The target was a bacterial GIY-YIG domain-containing protein, and the sequence used may represent just one of its domains. The site spanned two loops, the adjoining strands and part of a helix. The binder was a nanobody (VHH), numbered sequentially along its chain rather than by an antibody scheme.

Target sequence: MYYVYILLCANGDYYRGCTIDLKDRFRRHQAGHVPATAHNLPVSLVFYAAFPDKYKAFAFEKYLKSGSGGAFMHKRLV

Starting nanobody: QVQLVESGGGLVQAGGSLRLSCAASGFTVRNNNMAWYRQAPGKEREWVAAIYAPDGSTKYADSVKGRFTISRDNAKNTVYLQMNSLKPEDTAVYYCYVLKKGQYWGQGTQVTVSA

Here is the predicted structure of the unmutated complex.
């Protein structure tokens, strides 16, 4: 299973990622072991979606990181 | 209104201990993720420790792990940072932090560790 997830960071920004092990990846974020979020702890998991197909998961992550996908995220997911 | 008031800072010799307190008002510490940050002169503010709501799980920066303990007293609506085995490198202003509808910082409390 491939997970696309969204964290709310301490600075109010959202982090978007993809992983096969969401529990482990979230623990690493919480512990400050992911450079992209380490300076904006604590983090909250505010959304995730599970995909059996890795290419659909990667496409969704890429979409969420785009301008139109970011607008969709703010309106519908968070 | 959200307020955070830190106390407990001071001057201590290397190897010593201090306990910082952060009295919170305008929200409940039990229901909110909270953190301690610190800022040394000429450096960026850096994360030190967090306590996650509601389960109370704790996480620490690698530089303080094993020496510092974040905790909370939900009845007193207060978060603590127990700092043991202090080093000169721990010298900084320590800030309590919460994210609600905005970022809220305490005024900070100075910790100075002499060699």
């Amino acid at each position: 299973m491939y997970y696309v997830y969204i964290l709310l960071c301490a600075n109010g920004d959202y982090y978007r990622g993809c992983t096969i092990d969401l529990k482990d990846r979230f623990r690493r974020h919480q512990a400050g072991h992911v450079p992209a979020t380490a300076h904006n702890l604590p983090v909250s998991l505010v959304f995730y979606a599970a995909f059996p197909d890795k290419y659909k998961a990667f496409a969704f992550e890429k979409y969420l990181k785009s301008g139109s996908g970011g607008a969709f995220m703010h309106k519908r997911l968070v | 209104q959200v307020q955070l008031v830190e106390s407990g800072g001071g001057l201590v010799q290397a190897g010593g201990s201090l306990r910082l307190s952060c009295a919170a008002s305008g929200f409940t510490v039990r229901n909110n993720n909270m953190a301690w940050y610190r800022q040394a002169p000429g450096k960026e503010r850096e994360w030190v420790a967090a306590i996650y709501a509601p389960d109370g799980s704790t996480k620490y920066a690698d530089s303080v792990k094993g020496r510092f303990t974040i905790s909370r007293d939900n009845a007193k609506n207060t978060v603590y940072l127990q700092m043991n085995s202090l080093k000169p490198e721990d010298t900084a202003v320590y800030y309590c932090y919460v994210l609600k509808k905005g970022q809220y910082w305490g005024q900070g409390t100075q910790v100075t560790v002499s060699a």

On the target, the site centered on the stretch from Leu41 to Ser44, flanked by Leu8 to Gly12 and by the helical Gln30 and Ala31. All structures and effects on binding were computed, not measured. Each variant was made from the baseline, the best design up to that point, and compared with it.

The first mutation was K59R, in CDR2, where lysine packed against target Gln30 and Ala31. It came out ahead in the prediction and became the baseline. Arginine kept the positive charge and touched the same residues, so the contacts did not explain the gain.

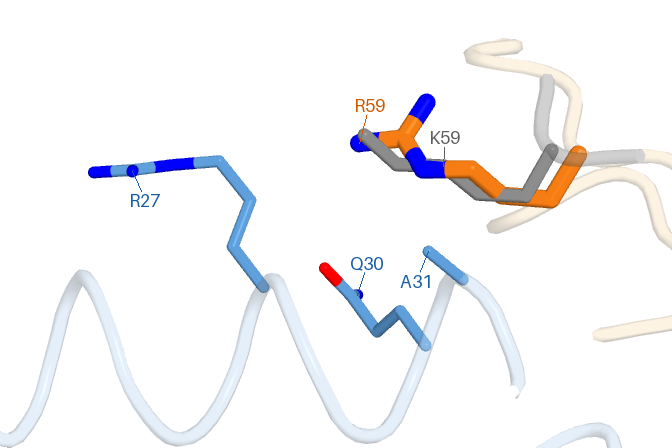
K59R near target Arg27, Gln30 and Ala31, with the old side chain in gray, the new one in orange and target residues in blue. Only one of the repeated predictions is pictured each time, with dashes for its possible hydrogen bonds; only those that persist from model to model count as bonds in the text.

R59E reversed the charge of the side chain lying against target Gln30 and Ala31. Predicted affinity was far lower, and the nanobody had no reliable placement. A carboxylate may be poorly suited to this end of the helix, where backbone carbonyl oxygens are likely exposed.

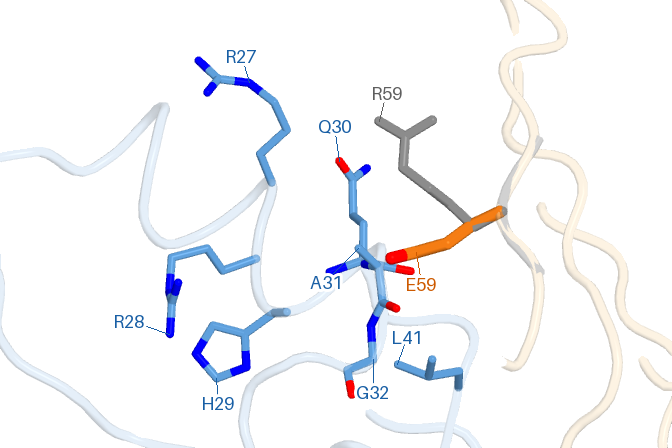
R59E overlaid on the baseline pose, near target Arg27 to Gly32 and Leu41.

N33H in CDR1 and Y97H in CDR3 were made together. Asn33 had packed on target Pro42 and hydrogen-bonded to the Val43 backbone, while Tyr97 lay against Ala10 and Pro42 and bonded to the Ala10 backbone. The pair was computed to be favorable, and both were kept. His33 rested on Pro42 and Ser44, His97 touched Ala10, and the nanobody's framework Tyr37 now reached Ala10 too. Closer packing may have outweighed the lost hydrogen bonds, though this variant could not separate the two mutations.

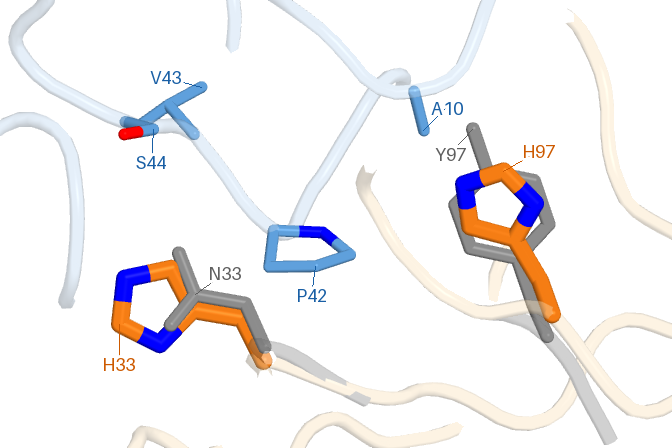
N33H and Y97H with target Ala10, Pro42, Val43 and Ser44.

Y52V replaced a CDR2 tyrosine that lay against target Gln30 and Pro42 and hydrogen-bonded to the Gln30 backbone. It was predicted to diminish binding sharply, and no dependable complex emerged. Valine has no hydroxyl and was probably too short to bridge those residues.

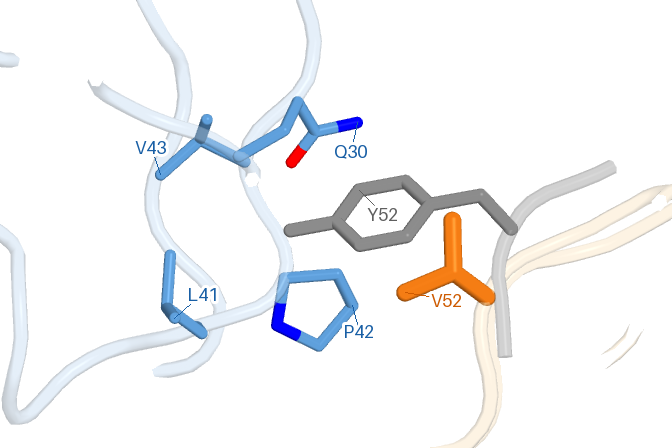
Y52V with target Gln30 and Leu41 to Val43.

In CDR3, Q103E exchanged an amide, hydrogen-bonded to the backbone of target Ala10, for an acid. The variant came out behind in the prediction. Glu103 packed on Ala10 and Asn11 without that bond, plausibly because a carboxylate cannot donate one. The nanobody's His33, Arg59 and His97 gained hydrogen bonds, but its Ala35 and Leu99 lost contact with target Pro42, and its Tyr37 with Ala10.

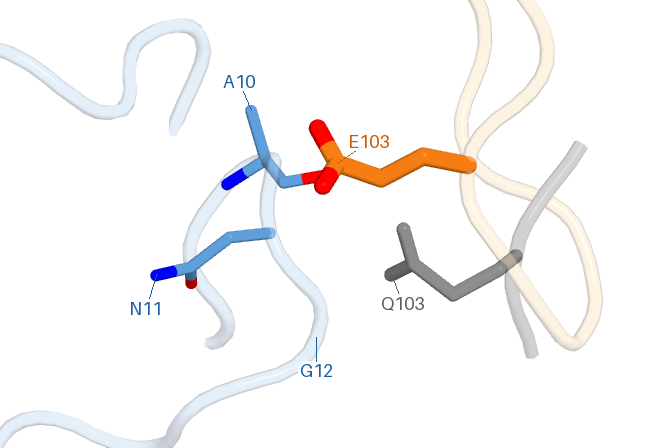
Q103E with target Ala10, Asn11 and Gly12.

L99F enlarged a CDR3 leucine nestled among target Leu8, Cys9, Pro42, Val43 and Ser44. This was computed to be highly unfavorable, leaving the binding position uncertain. The rigid ring was probably too bulky for the hollow that leucine filled.

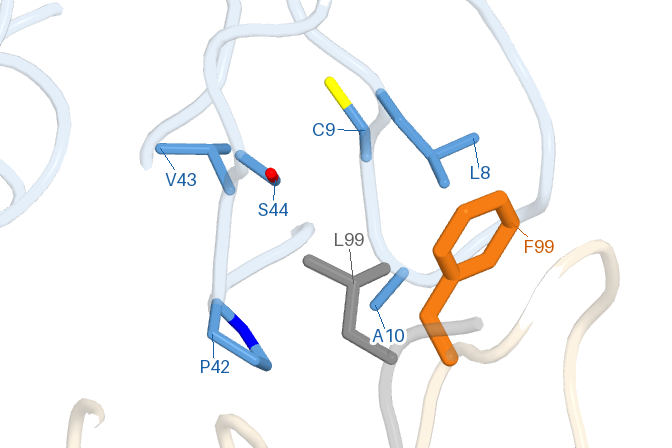
L99F overlaid on the baseline pose, with target Leu8 to Ala10 and Pro42 to Ser44.

M34V altered a CDR1 methionine that only grazed target Pro42. Predicted affinity was much lower. Valine made no consistent target contact, and although other nanobody residues gained contacts, Tyr52 lost its bond to target Gln30, Leu99 left Pro42 and Tyr37 left Ala10. This position usually points into the nanobody core, so the mutation may have shifted the loops from beneath.

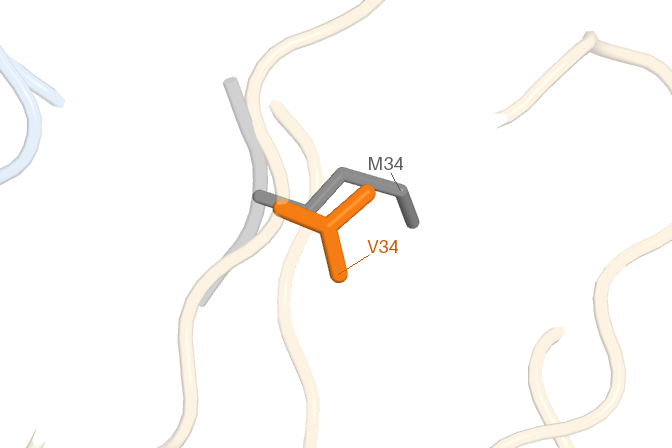
M34V, with no target residue close enough to be drawn.

H97Y restored the original tyrosine where histidine packed on target Ala10. It came out well behind in the prediction. Tyrosine regained its backbone bond to Ala10 and its contact with Pro42, and the nanobody's Gln103 engaged target Asn11, but Tyr37 no longer reached Ala10. The reversal showed that His97 mattered, at least alongside His33, perhaps because its smaller ring left room for Tyr37.

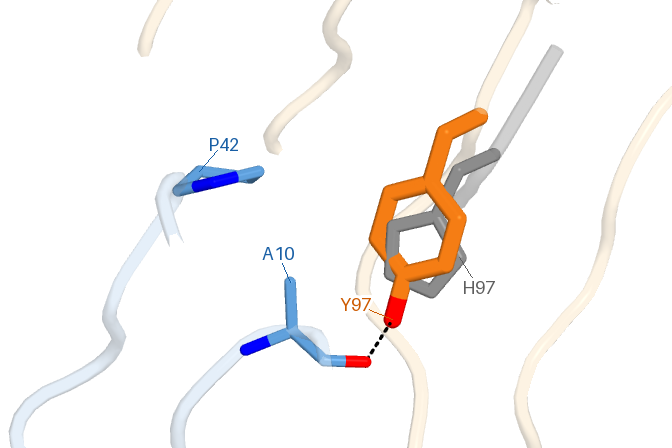
H97Y with target Ala10 and Pro42.

H33F put a larger, nonpolar ring in place of the histidine resting on target Pro42 and Ser44. The mutation was predicted to diminish binding greatly, and the complex could not be modelled with confidence. Asparagine and histidine had both been accommodated, suggesting that this spot beside the serine suited a modest, polar side chain.

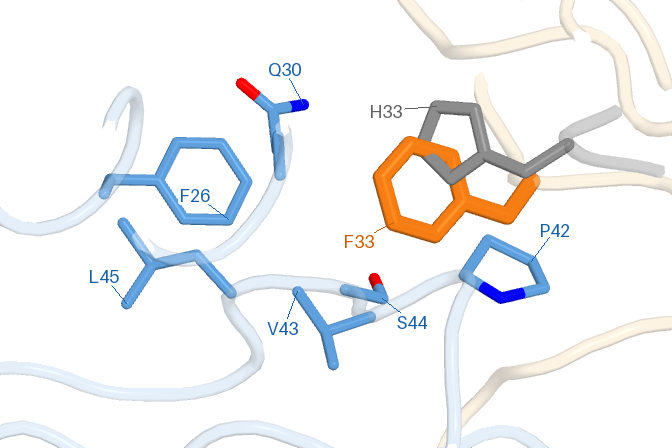
H33F with target Phe26, Gln30 and Pro42 to Leu45.

Y52G removed the side chain that spanned target Gln30 and Pro42 and bonded to the Gln30 backbone. Predicted affinity fell steeply, with no trustworthy placement. Glycine offered neither ring nor hydroxyl, and may also have loosened CDR2.

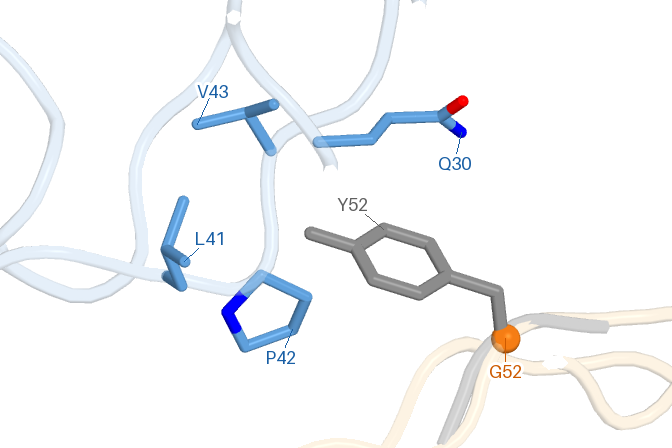
Y52G overlaid on the baseline pose, with target Gln30 and Leu41 to Val43.

Another variant combined Y52Q with K101E. Tyr52 contacted target Gln30 and Pro42, and Lys101, in CDR3, hydrogen-bonded to the backbone of target Val78. Together they were computed to be strongly unfavorable, and no convincing complex formed in the model. Losing either the aromatic ring or the lysine's hydrogen bond could have been responsible.

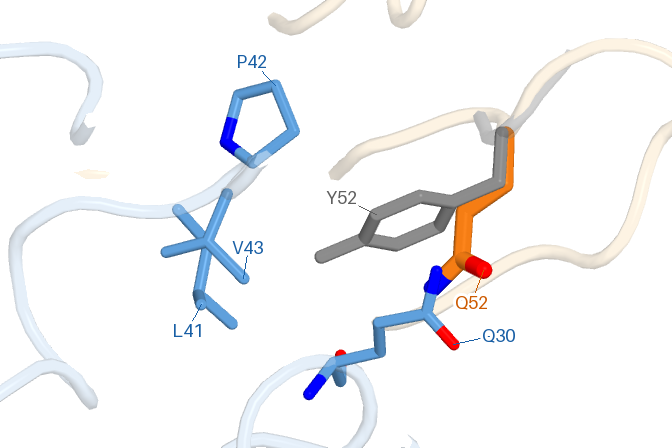
Y52Q overlaid on the baseline pose, with target Gln30 and Leu41 to Val43.

Q103H placed a ring where glutamine bonded to the backbone of target Ala10. Predicted affinity was lower. Histidine lay against target Gly12 instead and, like glutamate, failed to keep the bond. Although it can donate hydrogen bonds, it may have lacked glutamine's flexible reach.

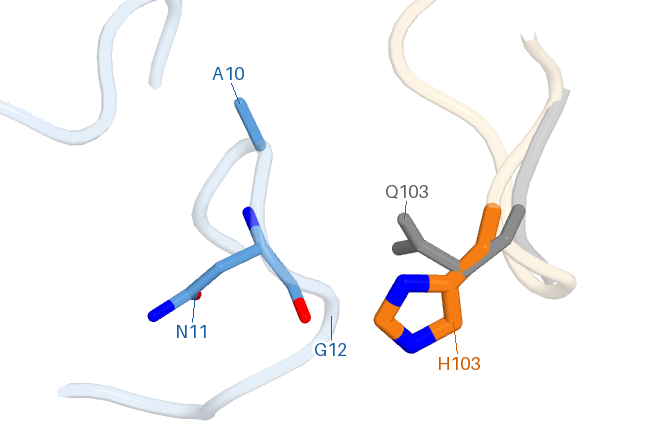
Q103H with target Ala10, Asn11 and Gly12.

Y52Q was then made alone, replacing the tyrosine against target Gln30 and Pro42. It came out far behind in the prediction, again without a reliable placement. This mutation was thus enough to account for the double variant's loss, leaving the effect of K101E unknown. A polar side chain apparently could not stand in for the tyrosine ring and hydroxyl.

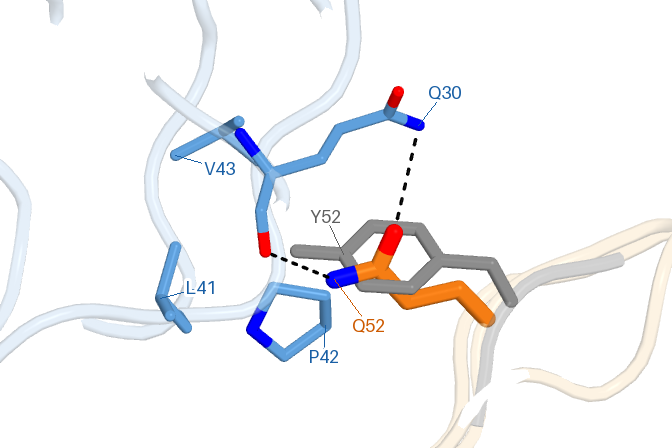
Y52Q with target Gln30 and Leu41 to Val43.

R59H and L99A were paired. In the baseline, Arg59 packed on target Ala31, and Leu99 sat among Leu8, Cys9 and Pro42 to Ser44. The combination was predicted to diminish binding substantially. His59 touched Gln30 and Ala31, whereas Ala99 merely brushed Ala10, and the nanobody's Gln103 and Tyr37 lost their hold on that alanine. The emptied hollow seemed the likelier cause, though neither mutation was tested alone.

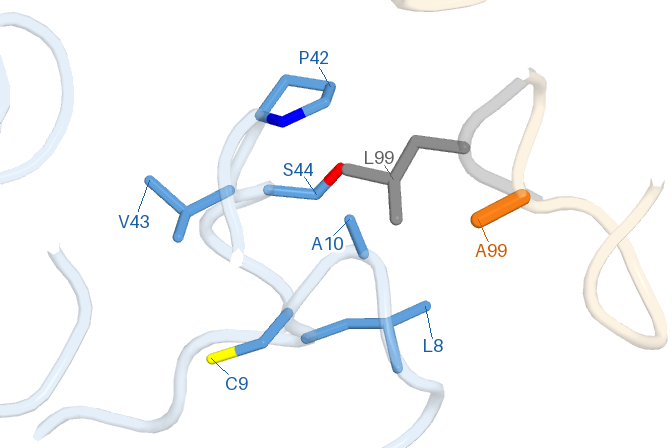
L99A with target Leu8 to Ala10 and Pro42 to Ser44.

R59T swapped the long, charged side chain packed on target Ala31 for a short, neutral one. It was predicted to boost binding and was carried into the baseline. Threonine hydrogen-bonded to the Ala31 backbone. A well-placed hydroxyl apparently served the helix end better than a flexible cation, and positive charge was not required.

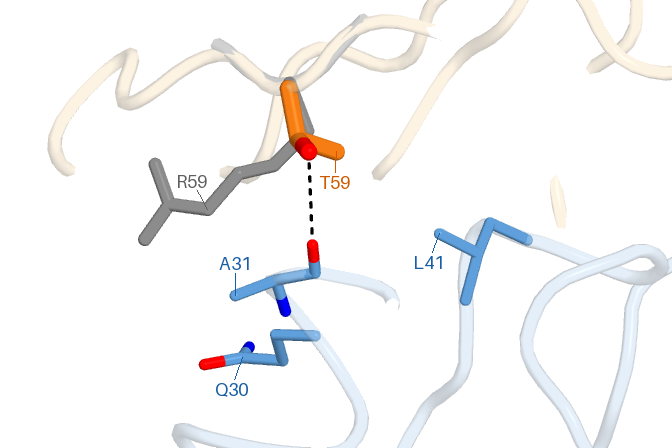
R59T with target Gln30, Ala31 and Leu41.

L99S put a small polar residue where leucine contacted target Leu8, Cys9 and Pro42 to Ser44. Predicted affinity was far lower. Serine scarcely reached Leu8, and the nanobody's Gln103 traded its bond to target Ala10 for packing on Ala10 and Gly12. Serine probably left the largely nonpolar hollow unfilled.

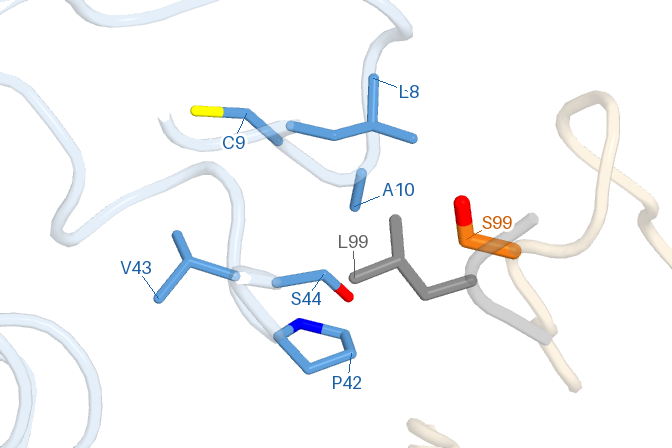
L99S with target Leu8 to Ala10 and Pro42 to Ser44.

T59E replaced the hydroxyl bonded to the backbone of target Ala31 with a carboxylate. It was computed to be very unfavorable, and the model settled on no credible complex. Glutamate had now lost against both arginine and threonine, consistent with an acid being unwelcome near the helix's carbonyl oxygens.

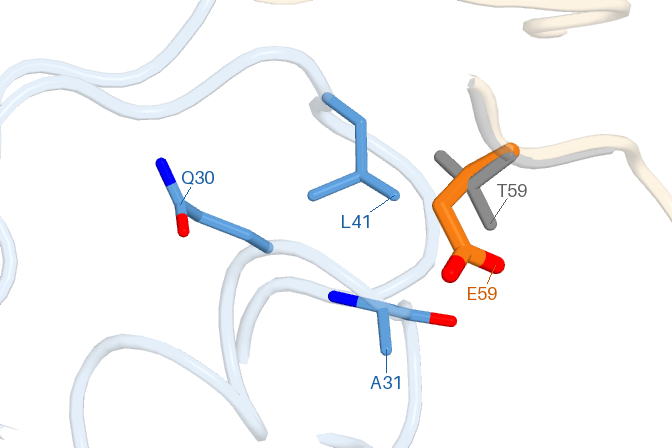
T59E overlaid on the baseline pose, with target Gln30, Ala31 and Leu41.

The best design carried N33H, K59T and Y97H. It came out far ahead of the starting nanobody in the prediction, with a confidently modelled interface.

Final nanobody: QVQLVESGGGLVQAGGSLRLSCAASGFTVRNNHMAWYRQAPGKEREWVAAIYAPDGSTTYADSVKGRFTISRDNAKNTVYLQMNSLKPEDTAVYYCHVLKKGQYWGQGTQVTVSA

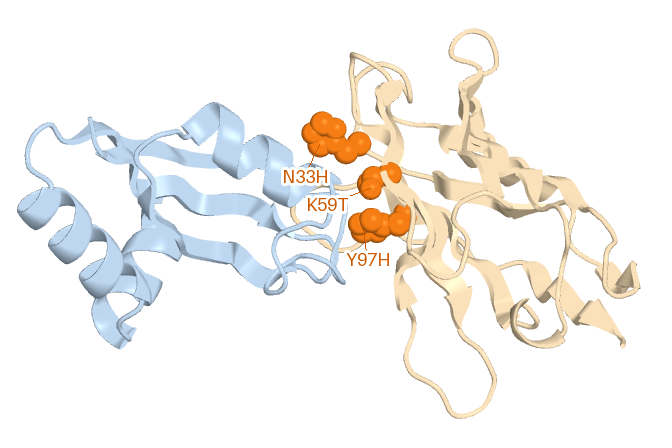
The whole final complex, with the target in pale blue, the nanobody in pale orange and the side chains that differ from the start as orange spheres.

Overall, the predictions favored a binder that surrounded target Pro42 and hydrogen-bonded to the backbone on either side. The nanobody's Tyr52 bridged target Gln30 and Pro42, and its Leu99 filled the hollow between Leu8 and Ser44, where a mid-sized aliphatic side chain fared best. Histidines at binder positions 33 and 97 supplied compact polar rings, while Thr59 and Gln103 bonded to the backbone of target Ala31 and Ala10, respectively. The nanobody's Ala35, Tyr37, Trp47 and Ala50 completed the surface against target Leu41 and Pro42 but were never varied. The predictions argued against glutamate at binder position 59, glutamate or histidine at 103, larger rings at 33, 97 or 99, small residues at 99, nonaromatic replacements for Tyr52, and valine in place of the supporting Met34.